Biochemist: The target is universal stress protein G from Vibrionales: MSLNRILMPVDLAYPEVVKREVEMALKLISENGVIDMLYVDDARVHHSMVPTVSGSTFSDKHLSVFDSVQTMLEELVPRPHRGKSIIRNGIVFDEVVIQAKQSNADAIVMASAKPKFRSYLLGSNAAKVVRHAHCSVFVVR

The starting binder is this nanobody: QVQLQESGGGLVQPGGSLRLSCAASGTDFRLLIAGWYRQAPGKERELVASIIGADYKYYAESVEGRFTISRDNVKNTLYLQMNSLKPEDTAMYYCRDYIRESWGQGTQVTVSS

This is the structural model for those sequences.
Amino acid sequence: MSLNRILMPVDLAYPEVVKREVEMALKLISENGVIDMLYVDDARVHHSMVPTVSGSTFSDKHLSVFDSVQTMLEELVPRPHRGKSIIRNGIVFDEVVIQAKQSNADAIVMASAKPKFRSYLLGSNAAKVVRHAHCSVFVVR
Amino acid sequence: QVQLQESGGGLVQPGGSLRLSCAASGTDFRLLIAGWYRQAPGKERELVASIIGADYKYYAESVEGRFTISRDNVKNTLYLQMNSLKPEDTAMYYCRDYIRESWGQGTQVTVSS
């Protein structure tokens, strides 16, 4: 099995978790494979961390979020494996599943839970992605 | 450890302010993905604030509006401005560089009358 395209949902509030996702993805990825980072902006989800950005418009927020995902991709992923930085709006698990299909991802690599929960518990988004994805899902603890 | 050095902690009255600094030494790295954590006695270390890239910042709900994270790329220093301090903010505060996976040794903040 060759993992040529990994979709990686990321939570910008928890860079340490993203770092662990990247470390595992790099162990799994094929020599010429790429990692696409996906951030889903779900306005209905309560966040334990509150984002703050410079500027005052939705366009400024979107650009700042894109720059942040791009920064993570560039700083955490070696250049040969860098894919796309993708921003979506919607329900997290739905957008992850949809994007994996649209990108023809060979696998999804995502966190199991938020850092404030015990790592053995499967968070609701991870559980729903595992249930509904059309490709392999690797859940990082 | 010695690569990140926190400073600026101390004893302060409720409602007071402190500014924490985290100086990165030994290398020229810009702390592009970095944050502040705290640990109160008997509790787990928790994320307080983080900064990604130029100015994308995240705050714990408990400190939002009172704390400000910032970075000086020339000095390679991460800051945490803490205003309207409360007794529950009492903790050891740690700097984290996510790229290099480095921690500082911590600086104590004590908020007490």

Numbering each chain sequentially, without an antibody scheme, where do they meet?

Structural biologist: The nanobody covers the target's Leu12 to Lys19 and a helical face from Ser64 to Leu76, also reaching Met49 to Ser54. All structures and outcomes here are computed, with no experimental confirmation.

Biochemist: Round one is L32F/I52M, in CDR1 and CDR2. Which direction does binding move?

Structural biologist: Sharply downward, by prediction. Binder Leu32 originally rests against target Glu75, and binder Ile52 nestles among the target's Leu12, Pro15, Ser68, Thr71 and Met72. Bulkier or longer replacements may not fit, but the variant cannot be placed reliably, and neither mutation can be singled out.

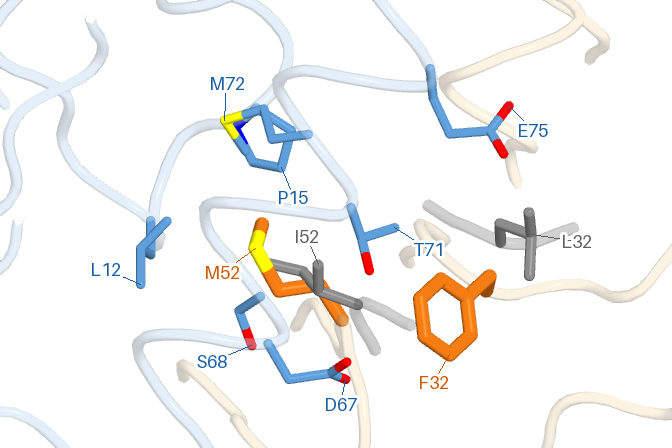
L32F/I52M near target Pro15, Met72 and Glu75, with old side chains gray, new ones orange and target residues blue. Only one of the repeated predictions is pictured each time, with dashes for its possible hydrogen bonds; the text goes by what most predictions agree on, which may be fewer bonds.

Biochemist: Would I33F/I99L, in CDR1 and CDR3, bind less well than the incumbent, still our starting design?

Structural biologist: Yes, less well, in the prediction. Binder Ile33 occupies a hydrophobic patch of target Pro15, Met72 and Leu76, while binder Ile99 touches target Glu75. Both replacements stay hydrophobic, so shape may matter, though there is no dependable pose to inspect.

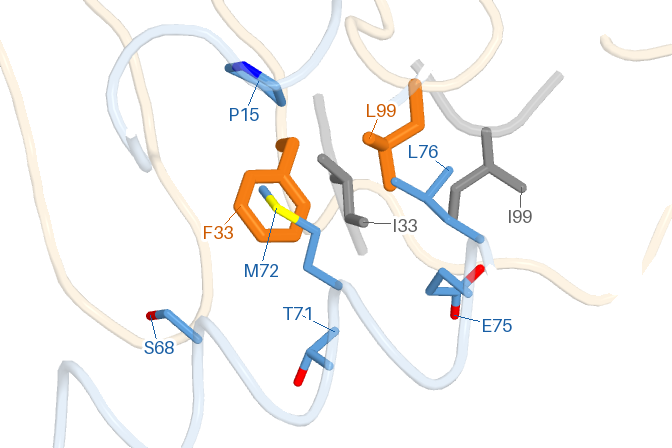
I33F/I99L beside target Pro15, Met72, Glu75 and Leu76.

Biochemist: How should I33F/D55N rank against the incumbent?

Structural biologist: Below it in predicted binding. Binder Phe33 trades target Leu76 for Thr71 and Glu75, and binder Ile52 loses its packing along that helix, perhaps displaced by the ring. In CDR2, Asn55 also lacks Asp55's hydrogen bond to target Ser54, so either mutation could be responsible.

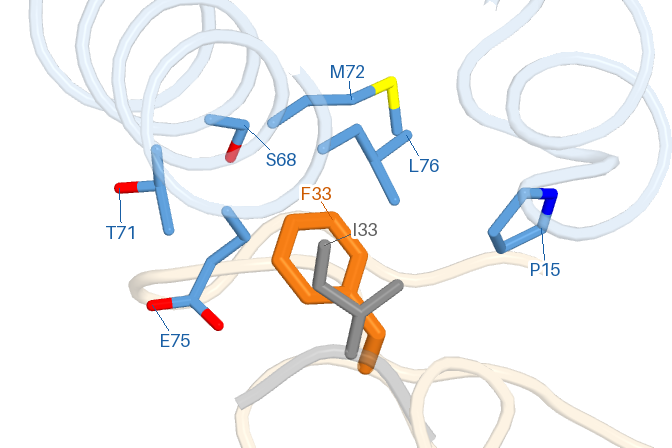
I33F among target Pro15, Thr71, Met72, Glu75 and Leu76.

Biochemist: How does Y56F/Y58H, in CDR2, affect the thermodynamic favorability of binding?

Structural biologist: It is predicted to go up, making this the incumbent. Binder Phe56, without the hydroxyl, keeps target Leu12 and Ser68 but leaves Pro51, Val53, Ser64 and Val65. The smaller binder His58 keeps target Ala13 and releases Leu12, Met49 and Pro51. Lost contacts alone don't explain the gain.

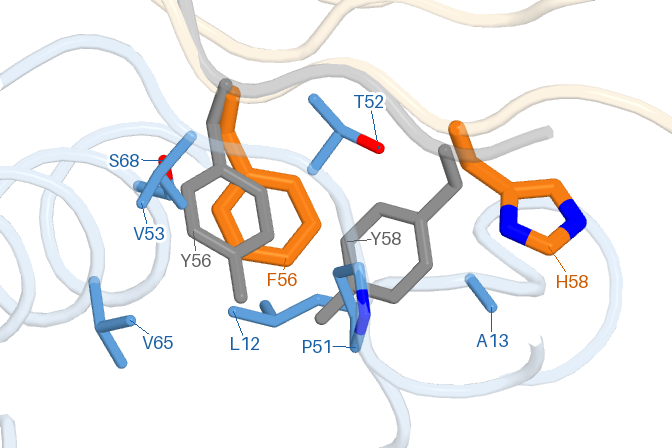
Y56F/Y58H with target Leu12, Ala13, Pro51 and Ser68.

Biochemist: Is Y59L/Y98D worth synthesizing if I want tighter binding?

Structural biologist: No, it is expected to bind far worse. Tyr59 in CDR2 has no consistent contact by now, but Tyr98 in CDR3 lies against target Pro15 and Glu16. Aspartate would remove that ring and put negative charge beside a glutamate. That is only a plausible cause, given two mutations and no trustworthy pose.

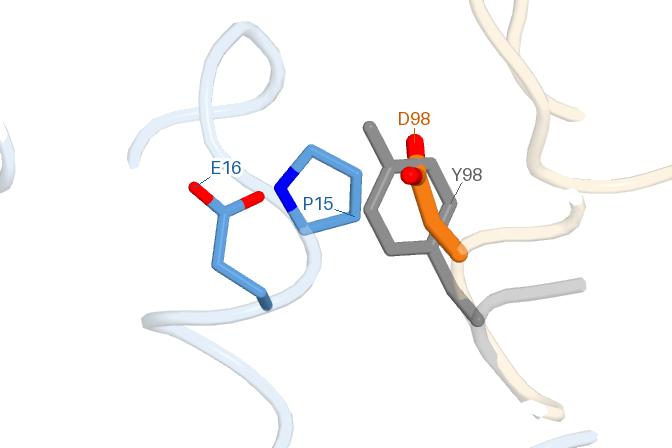
Y98D beside target Pro15 and Glu16.

Biochemist: After F56Y alone, does the nanobody bind more or less avidly?

Structural biologist: Apparently neither; predicted binding is about unchanged, so Phe56 stays. Either ring contacts target Leu12 and Ser68, and a new hydrogen bond from binder Tyr37 to target Glu16 brings no evident benefit. With the hydroxyl seemingly immaterial, Y58H probably drove the earlier gain.

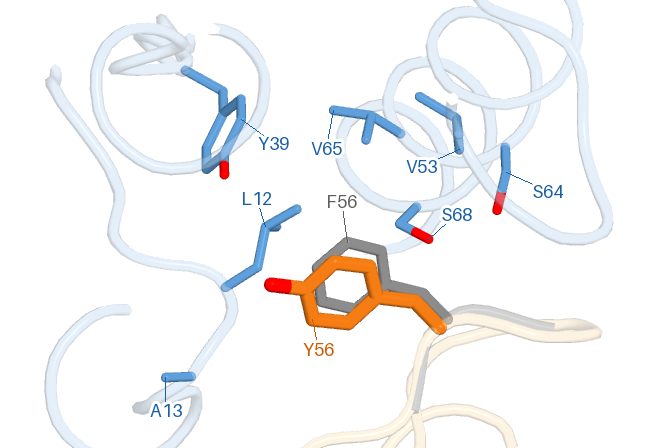
F56Y near target Leu12, Tyr39 and Ser68.

Biochemist: Which way does binding move with I52V?

Structural biologist: Upward, as modelled, and it is carried forward. One carbon shorter, binder Val52 keeps target Ser68 and Met72, gives up Leu12, Pro15 and Thr71, and hydrogen-bonds through its backbone to Ser68. The pose shifts, adding hydrogen bonds from binder Ser50 to target Ala13's backbone and from binder Ala54's backbone to target Asp67. Less bulk may let CDR2 settle better.

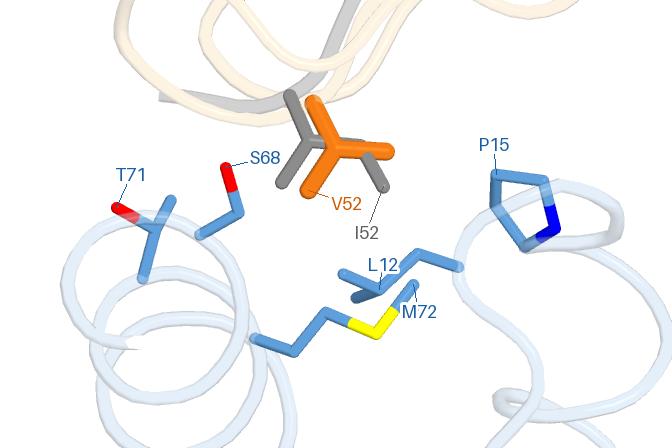
I52V among target Leu12, Pro15, Ser68 and Met72.

Biochemist: Would I33F/G53P bind less well than this incumbent?

Structural biologist: Yes, far less well, by prediction. Binder Ile33 contacts target Pro15, Thr71, Met72 and Leu76, while Gly53 in CDR2 grazes target Asp67, Ser68 and Thr71. Proline could strain the backbone, though no reliable pose emerges. Each variant containing Phe33 has lost ground, but always alongside another mutation.

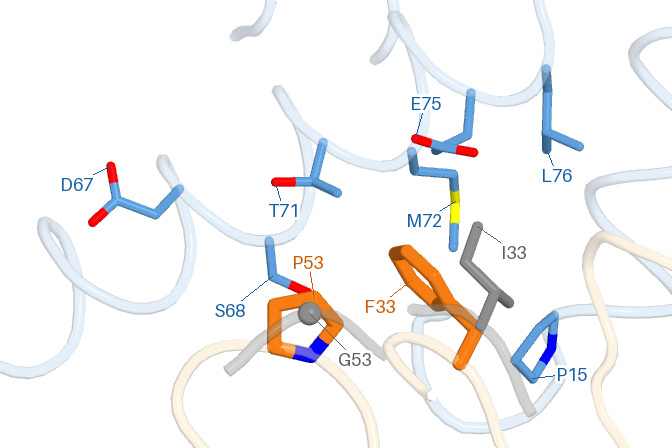
I33F/G53P near target Asp67, Ser68, Met72 and Leu76.

Biochemist: Where does S50G/I99F rank against the incumbent?

Structural biologist: Far below it in computed binding. In CDR2, Gly50 loses serine's hydrogen bond to target Ala13 and its contact with Pro15. Binder Phe99 simply touches target Glu75, as isoleucine does. The pose also shifts, taking binder Ile33 off target Thr71 and Leu76, so several losses may contribute.

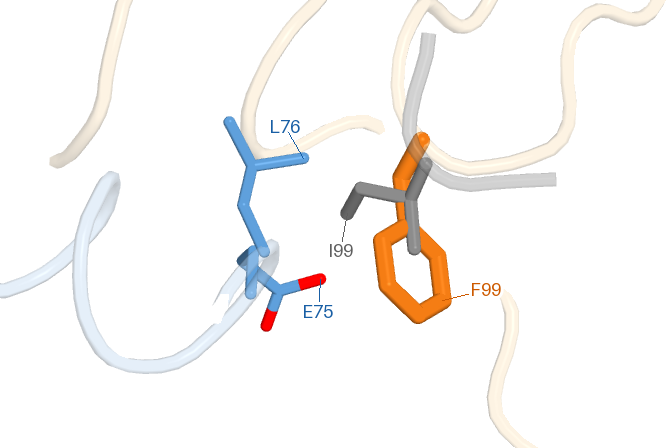
I99F beside target Glu75 and Leu76.

Biochemist: What does I99V/E101D, in CDR3, do to the favorability of binding?

Structural biologist: It rises in the prediction, giving a new incumbent. Binder Glu101 touches target Lys19 but sits near the like-charged Glu23. The shorter Asp101 forms a salt bridge with that lysine, perhaps also easing repulsion. Binder Val99 leaves target Glu75, and its backbone hydrogen-bonds to the same lysine. The two contributions can't be separated.

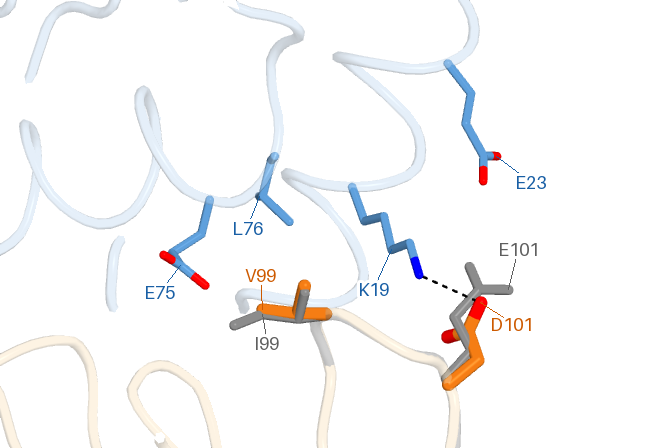
I99V/E101D with target Lys19, Glu23 and Glu75.

Biochemist: Is H58R/R100K worth making for tighter binding?

Structural biologist: No, it is predicted to bind worse. Binder Arg58 keeps histidine's contact with target Ala13, and binder Lys100, like the arginine it replaces, only brushes target Lys19. Elsewhere, binder Arg96 loses its salt bridge to target Glu16, which a new one between binder Arg30 and target Glu75 apparently doesn't offset.

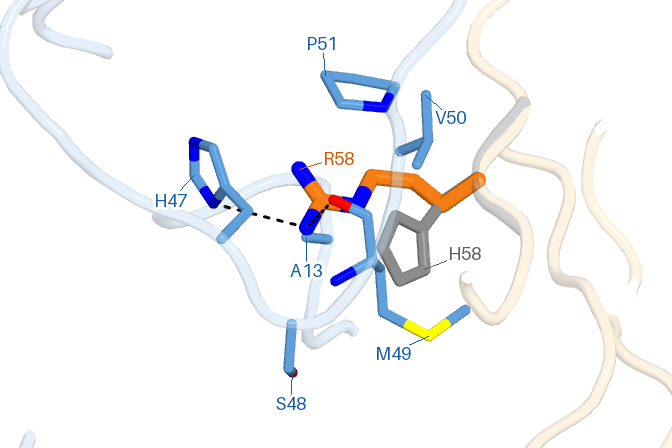
H58R near target Ala13 and Met49, with the old binder laid onto the new pose.

Biochemist: After Y98N, is binding more or less avid?

Structural biologist: Less avid, the prediction suggests. Binder Asn98 still touches target Pro15, but loses the packing against Glu16 and the backbone hydrogen bond to Lys19. The aromatic ring probably both covers this surface and positions CDR3.

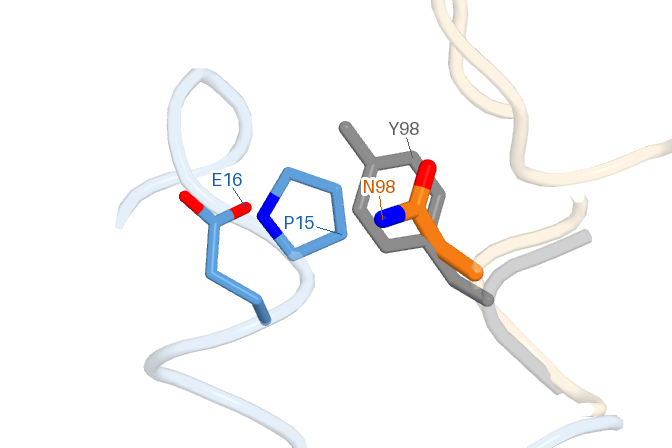
Y98N next to target Pro15 and Glu16.

Biochemist: And which direction does binding take with H58M?

Structural biologist: Downward, as computed. Binder Met58 keeps target Ala13 and adds Met49, Val50 and Pro51, while binder Phe56 loses target Ala13. The original Tyr58 also reaches that stretch, so extra contact there seems a poor substitute for histidine's compact fit.

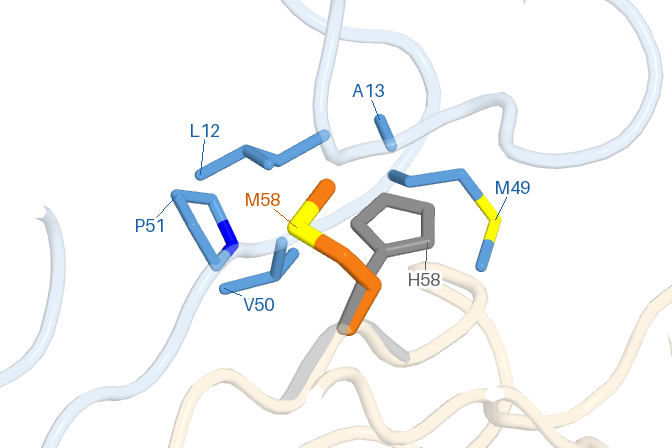
H58M near target Ala13, Met49, Val50 and Pro51, with the old binder superimposed on the new pose.

Biochemist: Would L32K/Y98F bind less well than the incumbent?

Structural biologist: No, about as well by prediction, so the incumbent stays. Binder Lys32 retains leucine's contacts with target Thr71 and Glu75 and adds a salt bridge to the latter, possibly offset by the cost of shedding water. Binder Phe98 preserves tyrosine's contacts, suggesting the hydroxyl is dispensable, although opposing effects could cancel.

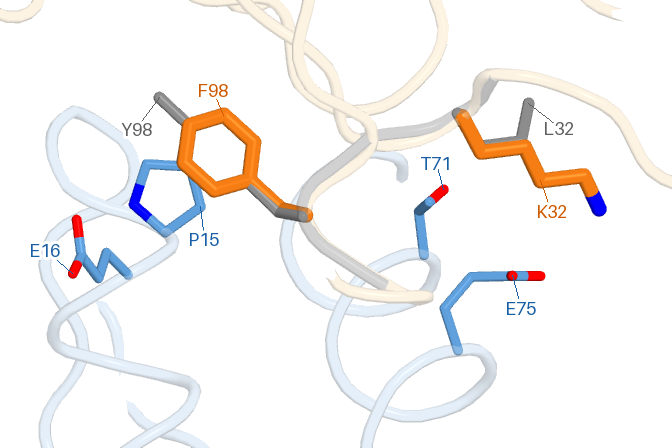
L32K/Y98F with target Pro15, Glu16, Thr71 and Glu75.

Biochemist: How should V99K/D101K be ranked?

Structural biologist: Far below the incumbent in predicted binding. Binder Lys99 keeps the backbone bond to target Lys19 and pairs with Glu75, while binder Lys101 pairs with target Glu23. However, the salt bridge to target Lys19 disappears, and positive charges near that lysine may cost more than the new pairs provide.

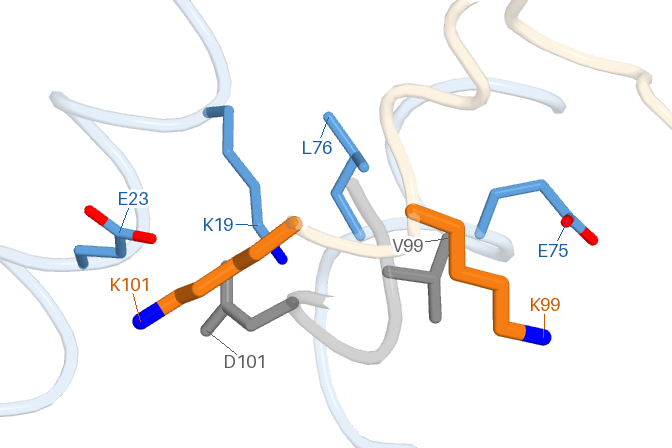
V99K/D101K near target Lys19, Glu23 and Glu75.

Biochemist: Which design is best overall?

Structural biologist: I52V/Y56F/Y58H/I99V/E101D, with a confidently modelled interface and far better predicted binding than the start: QVQLQESGGGLVQPGGSLRLSCAASGTDFRLLIAGWYRQAPGKERELVASIVGADFKHYAESVEGRFTISRDNVKNTLYLQMNSLKPEDTAMYYCRDYVRDSWGQGTQVTVSS

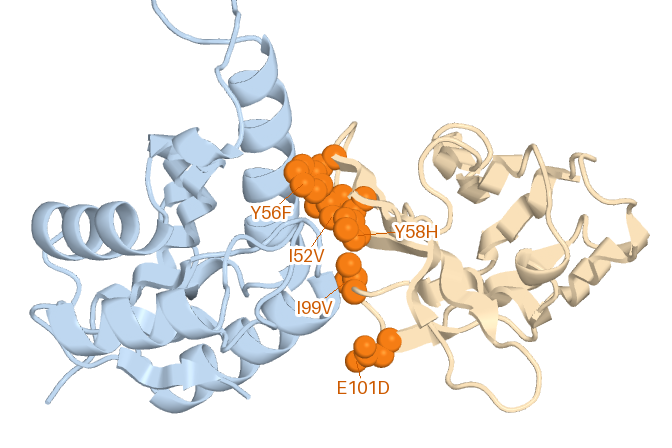
The final complex, with the target pale blue, the binder pale orange and mutated side chains as orange spheres.

Biochemist: So what does this target want from a binder?

Structural biologist: The predictions favor compact hydrophobic residues against its helices: binder Ile33 on target Pro15, Met72 and Leu76, and binder Val52 on target Ser68 and Met72. They favor an aromatic ring at binder position 56 against target Leu12, histidine at 58 against target Ala13, and another ring at 98 over target Pro15 and Glu16. Charge pairs complete the site: binder Arg96 with target Glu16, and binder Asp101 with target Lys19, which the CDR3 backbone also holds.

They disfavor small polar residues at binder position 98 and methionine at 58. Less certainly, since these come from paired mutations, they disfavor phenylalanine at 33, glycine at 50, proline at 53 and lysines at 99 and 101. Additional contacts or salt bridges alone do not ensure better predicted binding.